The target was an HPt domain-containing protein from the Bacteroidota/Chlorobiota group, possibly represented here by a single domain. The site was a largely helical surface rich in acidic residues.

Target sequence: MKTPYNYKFINTEYLYGVSENNDFLKKIFSLFKEQVQTLKKELPEFLNTKNYEDLAELIHKAKSSISIFGMTEQAESLKLLEKDIRNSLNPETYKDRIFDFISDCENAVSEIKILENTLS

Starting antibody Fv: VH: QVQLVQSGAEVKKPGSSVKVSCKASGGIFRSNRASWVRQAPGQGLEWMGRIYTVVSFTNYAQKFQGRVTITADKSTSTAYMELSSLRSEDTAVYYCAREVRLGYTRPGGYAMDVWGQGTAVTVSS VL: DIQMTQSPSSLSASVGDRVTITCRASQSVSKYLSWYQQKPGKAPKLLIYAASNLQSGVPSRFSGSGSGTDFTLTITSLQPEDFATYYCQQRFSDPYTFGQGTKVEIK

Predicted starting complex, target first:
Amino acid sequence: MKTPYNYKFINTEYLYGVSENNDFLKKIFSLFKEQVQTLKKELPEFLNTKNYEDLAELIHKAKSSISIFGMTEQAESLKLLEKDIRNSLNPETYKDRIFDFISDCENAVSEIKILENTLS
Amino acid sequence: QVQLVQSGAEVKKPGSSVKVSCKASGGIFRSNRASWVRQAPGQGLEWMGRIYTVVSFTNYAQKFQGRVTITADKSTSTAYMELSSLRSEDTAVYYCAREVRLGYTRPGGYAMDVWGQGTAVTVSS
Amino acid sequence: DIQMTQSPSSLSASVGDRVTITCRASQSVSKYLSWYQQKPGKAPKLLIYAASNLQSGVPSRFSGSGSGTDFTLTITSLQPEDFATYYCQQRFSDPYTFGQGTKVEIK
């Protein structure tokens, strides 16, 4: 028999606490998928061109978006990263922290697709 | 239980290229990073680079920039490392290793917890 | 690149001895340091991550300490199976450099 999927990146209890309306949830999922595509393109670009002002702003926006999905540890990591960038601290660490975050977002999108298939 | 199985030993001439494979069982490349490390005979370990397997993004040590290419194929759960313009100094055992995240707030929370068996590459005339 | 320097390069010790290996970074790496054990002809094995956390399945006689630039691996009662080379690795920033290794020989 099938076992329930074990969500590791998104928090389904938190998300259902936001809304139980399936149409609303599907809209939130669609917007997040689009945002992740933007993050994949722009975060590396701003990092590689050392555009730290825009990098910090994009991270700030991303932090708000992932919070809707209950991604608390990732949100805390982004908070610390944003602080470091705005204070010009630890620039040698930004690359890994950004790509770890992008990877977490892709994994969250994969889980969202699984969850979306369970909505009627 | 994750296992990494690498391709077999190779003998190469200077100026050629080598491509080493690393096949994962148990879904290692979903949500993980993979790194490549080499060890010349009688020498220590040298980190070459990594791939973020979900997004196929790569980071290389400056020493290998321009000569190394790390790729991954999700459909076969296999990572690859190709090293070009081979020199005798590239004679080494090449390891792949998965990285597992043990903390979220700083990048040092990763560790290389599962290693492949190694691939001996000999570069000689 | 952050250089990692291990001391000593090699040592000889008896079963039951306390063995200490040090690792020094050329700049602070905070707590982002791992220790590995490698036996001849084998791949390295993770012992310690984040300076002091024991990897699952590693005997409790192994311990790690330190932060910043100075780190220590300790074996409190050396066993015959502990004959190996030990490496530290900083994981603070690219490239994730290793120390040159410390070979532990059983007398």

Binder residues are marked HC (heavy chain) or LC (light chain) and numbered sequentially along each chain. All structures and binding effects were model predictions, and experiments might show otherwise. Each change was made to the best design so far, called the reference, and compared with it.

## Round 1

HC Ser31→Phe, in CDR-H1, was predicted to impair binding. The serine had rested against target Phe9, but the variant could not be placed reliably on the target. Although aromatic rings often pair well, there may have been too little room here.

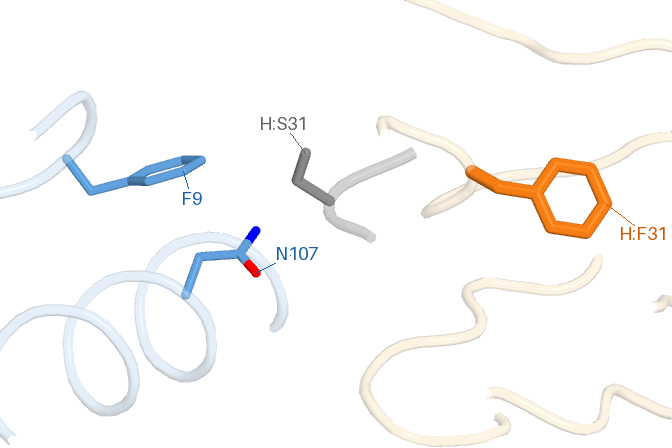
HC Ser31→Phe overlaid on the reference pose, with the old side chain gray, the new one orange, and target Phe9 and Asn107 blue. Dashes in these pictures mark polar contacts in a single prediction; the text counts only contacts that most of the models share.

## Round 2

In CDR-H3, HC Pro107→Ser was computed to be unfavorable. The proline had lain against target Arg97, and the variant's binding mode was uncertain. Proline restricts the backbone, so serine may have loosened the loop as well as removing nonpolar surface.

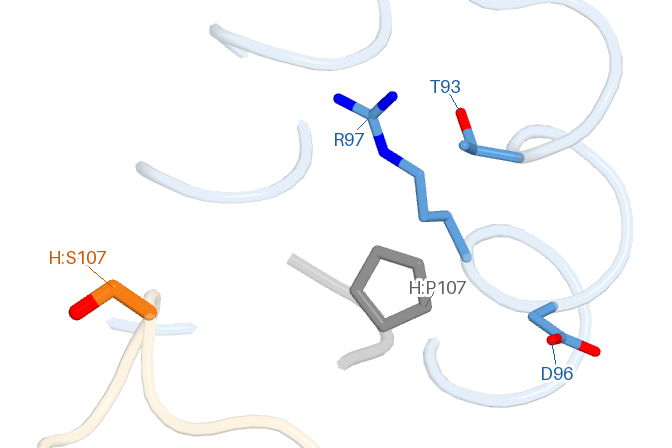
HC Pro107→Ser overlaid on the reference pose, with target Thr93, Asp96 and Arg97.

## Round 3

HC Tyr104→Glu was expected to reduce affinity. This CDR-H3 tyrosine had packed against target Glu73 and Gln74, with a backbone hydrogen bond to target Ser77. No dependable structure emerged for the variant, but exchanging a broad ring for a negative charge beside Glu73 plausibly replaced packing with repulsion.

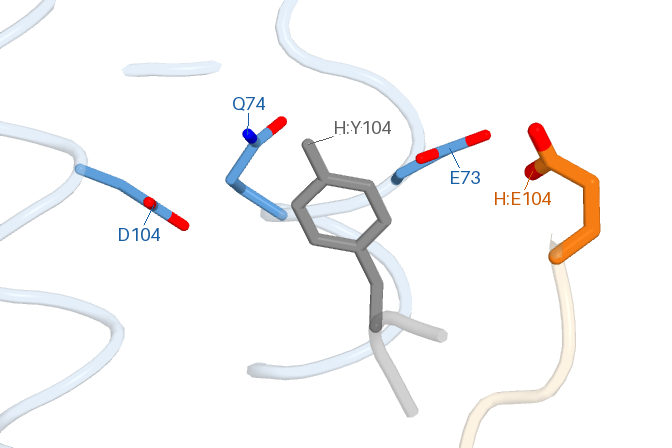
HC Tyr104→Glu overlaid on the reference pose, with target Glu73, Gln74 and Asp104.

## Round 4

HC Arg101→Leu, also in CDR-H3, was predicted to destabilize the complex. The arginine had contacted target Asp100 and formed a salt bridge with target Asp104. The leucine's position was unresolved, but it cannot form an ion pair, which probably made it a poor match for this acidic patch.

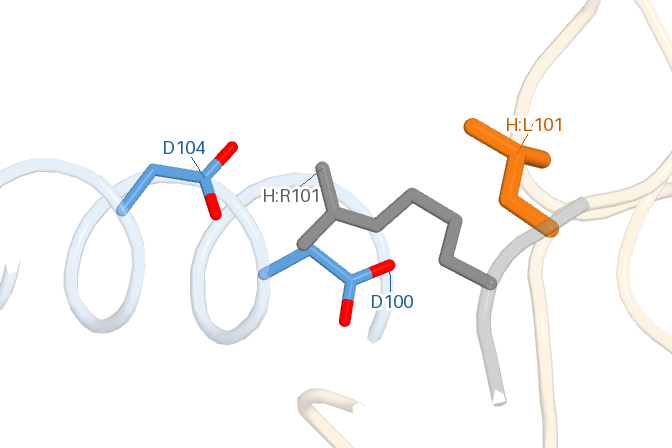
HC Arg101→Leu with target Asp100 and Asp104.

## Round 5

The CDR-H2 change HC Phe57→Ile was predicted to be deleterious. The original ring had packed against target Phe99, whereas the variant had no well-defined placement. Hydrophobicity alone seemed insufficient, perhaps because a shorter, branched side chain could not reproduce the aromatic contact.

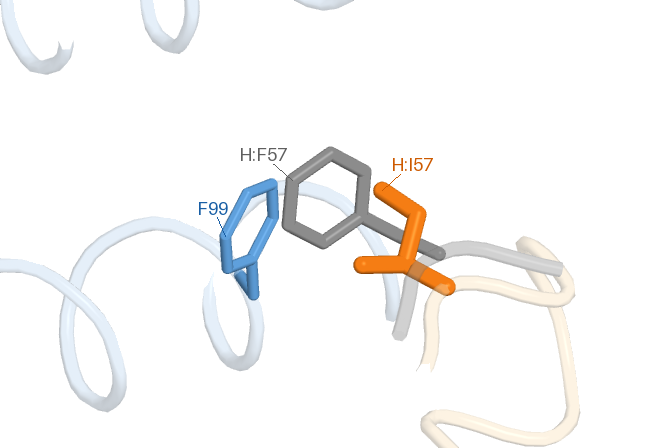
HC Phe57→Ile with target Phe99.

## Round 6

LC Asp94→Lys, in CDR-L3, was predicted to impair binding. The aspartate had sat near the like charge of target Asp96, so reversal might have looked helpful. However, target Lys95 was also nearby and could have repelled a lysine. Without a trustworthy model of the variant complex, this explanation remained tentative.

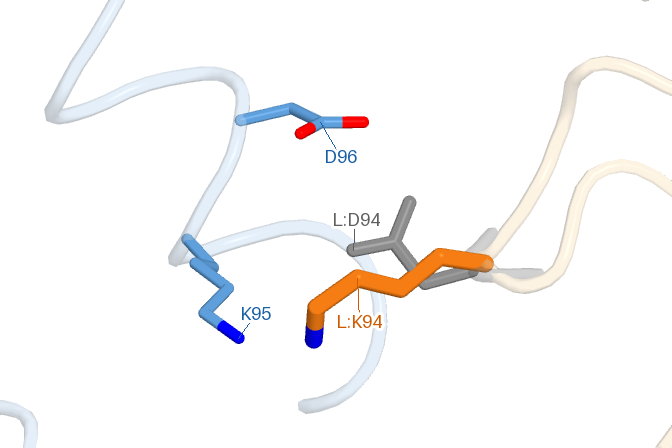
LC Asp94→Lys overlaid on the reference pose, with target Lys95 and Asp96.

## Round 7

HC Asn59→Tyr, in CDR-H2, was computed to be unfavorable. The asparagine had both touched and hydrogen-bonded to target Lys95. The tyrosine's contacts could not be established, but its bulk may have disrupted that compact polar interaction.

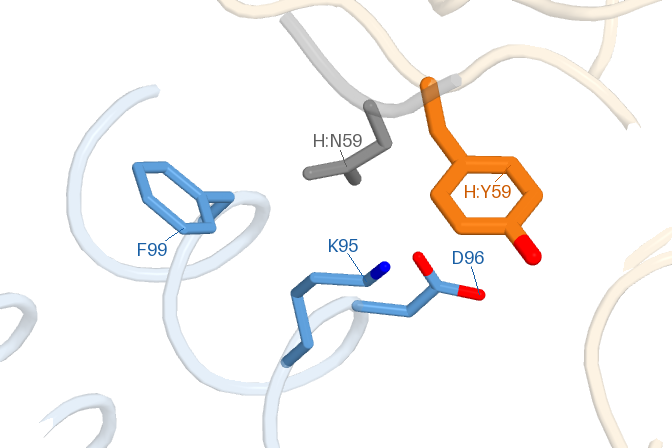
HC Asn59→Tyr with target Lys95, Asp96 and Phe99.

## Round 8

HC Tyr104→Asp was expected to reduce affinity, leaving the starting design as the reference. As with glutamate, no reliable bound arrangement was found. Both results suggested that the surface at target Glu73 and Gln74 accommodated a neutral ring better than another acid.

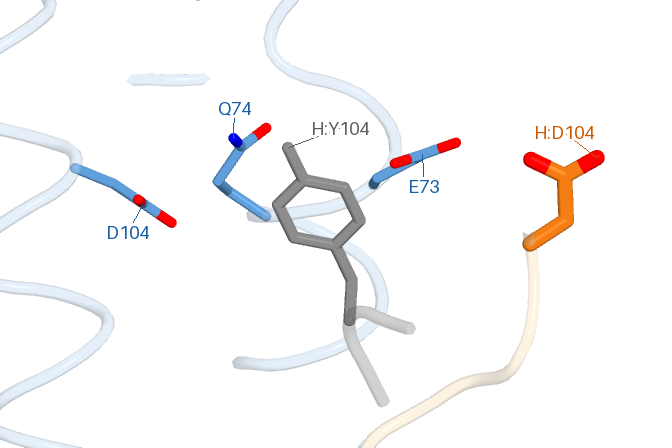
HC Tyr104→Asp overlaid on the reference pose, with target Glu73, Gln74 and Asp104.

## Round 9

HC Tyr52→Phe, in CDR-H2, was predicted to improve binding and was carried forward. Removing the hydroxyl replaced a hydrogen bond to target Asp96 with simple packing, while the ring stayed against target Phe99 and Asp100. Asp96 already paired with HC Arg33 and HC Arg50, so the hydrogen bond may not have repaid the cost of taking the hydroxyl out of water.

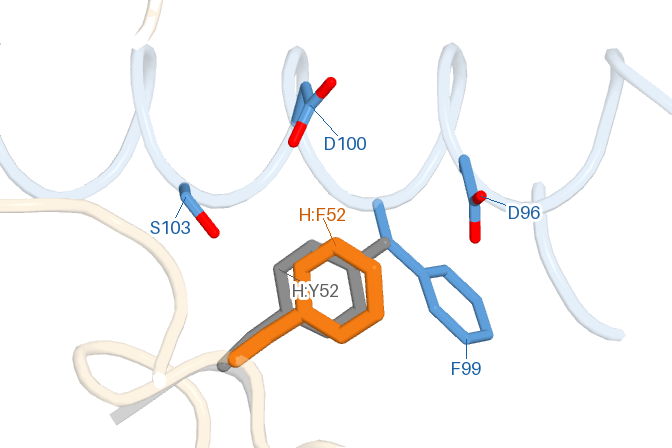
HC Tyr52→Phe with target Asp96, Phe99, Asp100 and Ser103.

## Round 10

HC Tyr110→Arg, in CDR-H3, was expected to enhance affinity greatly, and it joined HC Phe52 in the reference. The tyrosine had packed against and hydrogen-bonded to target Asp100, whereas the arginine formed salt bridges with both target Asp96 and Asp100. A positive group spanning these acids, about a helical turn apart, probably explained the gain. Target Asp96 also lost its hydrogen bond with LC Tyr96 and its potentially repulsive approach to LC Asp94.

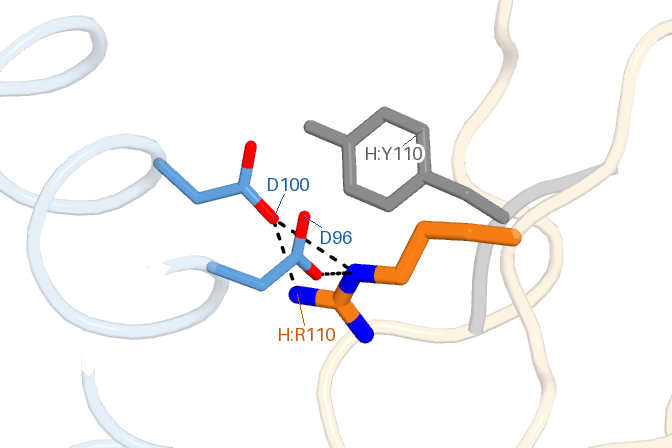
HC Tyr110→Arg with target Asp96 and Asp100.

## Round 11

HC Gly108→Tyr was predicted to be strongly deleterious and was discarded. Neither residue made a persistent target contact, but the surrounding CDR-H3 interactions shifted. Packing was lost between HC Arg101 and target Asp100, HC Tyr104 and target Gln74, and HC Thr105 and target Leu80. Contact of HC Pro107 with target Arg97 and the LC Tyr96 hydrogen bond to target Asp96 returned without compensating. Glycine may have permitted a loop shape that tyrosine could not adopt.

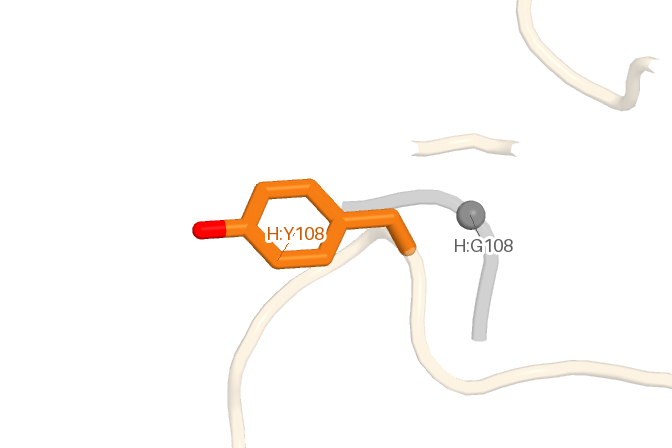
HC Gly108→Tyr, with no target residue near enough to be drawn.

## Round 12

HC Phe57→Glu was predicted to destabilize the complex, so the reference stood. In that design the ring lay against target Lys95 and Phe99, but glutamate kept only the Phe99 contact. Salt bridges from HC Arg110 to target Asp96 and from LC Asp94 to target Lys95 also disappeared, despite gains that included a hydrogen bond from HC Asn59 to target Lys95. Together with the isoleucine result, this suggested a preference for an aromatic ring.

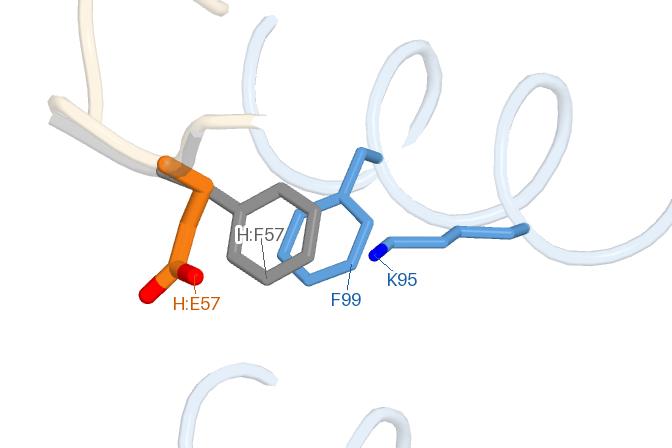
HC Phe57→Glu with target Lys95 and Phe99.

## Round 13

The reversion HC Phe52→Tyr was computed to be unfavorable and was not kept. The hydrogen bond to target Asp96 returned, packing against target Phe99 and Asp100 persisted, and HC Phe57 gained contacts with target Pro44 and Ile102. These contacts did not explain the result, but it agreed with round 9 and with a possible penalty for burying the hydroxyl.

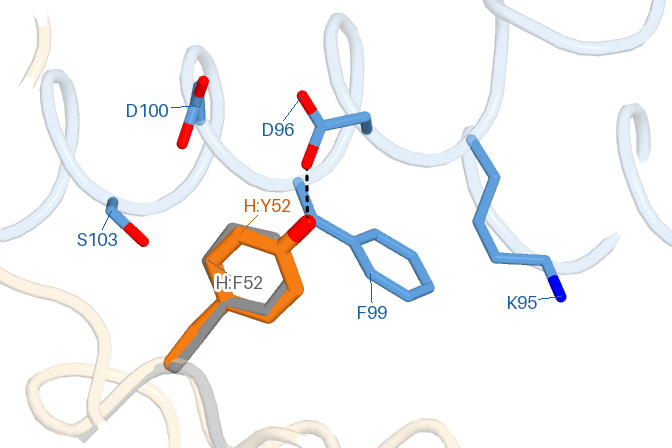
HC Phe52→Tyr with target Lys95, Asp96, Phe99, Asp100 and Ser103.

## Round 14

In CDR-H1, HC Arg33→Lys was predicted to be beneficial and was retained. Both side chains formed salt bridges with target Asp96 and Asp100, so the contacts did not distinguish them. The smaller charged group of lysine may have fitted more easily where HC Arg50 and HC Arg110 also converged on Asp96.

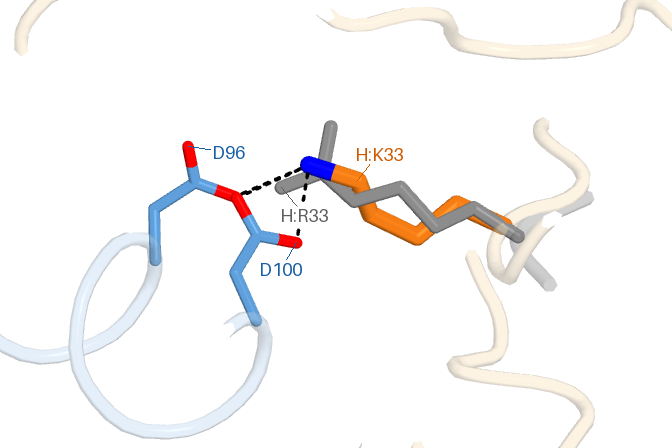
HC Arg33→Lys with target Asp96 and Asp100.

## Final design and target preferences

The best design carried HC Arg33→Lys + HC Tyr52→Phe + HC Tyr110→Arg, a combination predicted to improve binding greatly over the start.

Final sequence: VH: QVQLVQSGAEVKKPGSSVKVSCKASGGIFRSNKASWVRQAPGQGLEWMGRIFTVVSFTNYAQKFQGRVTITADKSTSTAYMELSSLRSEDTAVYYCAREVRLGYTRPGGRAMDVWGQGTAVTVSS VL: DIQMTQSPSSLSASVGDRVTITCRASQSVSKYLSWYQQKPGKAPKLLIYAASNLQSGVPSRFSGSGSGTDFTLTITSLQPEDFATYYCQQRFSDPYTFGQGTKVEIK

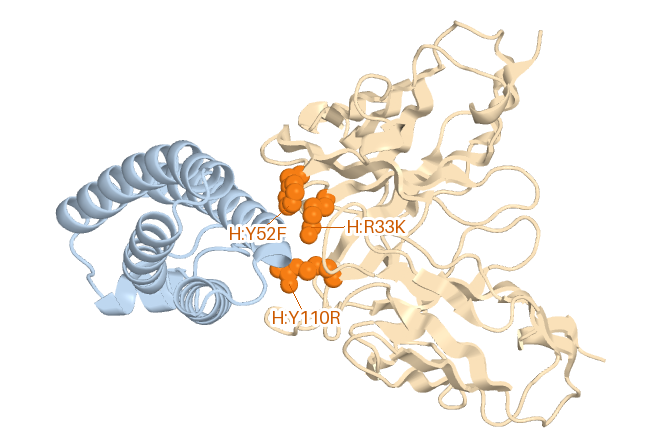
The final complex, with the target pale blue, the binder pale orange, and side chains that differ from the start shown as orange spheres.

The predictions favored positive side chains facing the target's row of helical aspartates. HC Lys33 and HC Arg110 paired with target Asp96 and Asp100, HC Arg50 with Asp96, and HC Arg101 with Asp104. Beside them, target Phe99 was best served by aromatic rings at HC positions 52 and 57, with phenylalanine preferred to tyrosine at 52. HC Tyr104 covered target Glu73 and Gln74. Further packing came from untested positions, including HC Val54, HC Val55, HC Thr105 and LC Phe92.

The preference for positive charge was local, since LC Asp94, which finally paired with target Lys95, was favored over lysine. The predictions also argued against acids at HC positions 57 and 104, aliphatic replacements for HC Phe57 or HC Arg101, and bulky rings in place of HC Ser31 or HC Asn59. They favored keeping HC Pro107 and HC Gly108, which probably shaped CDR-H3 even though neither made a steady target contact in the final complex.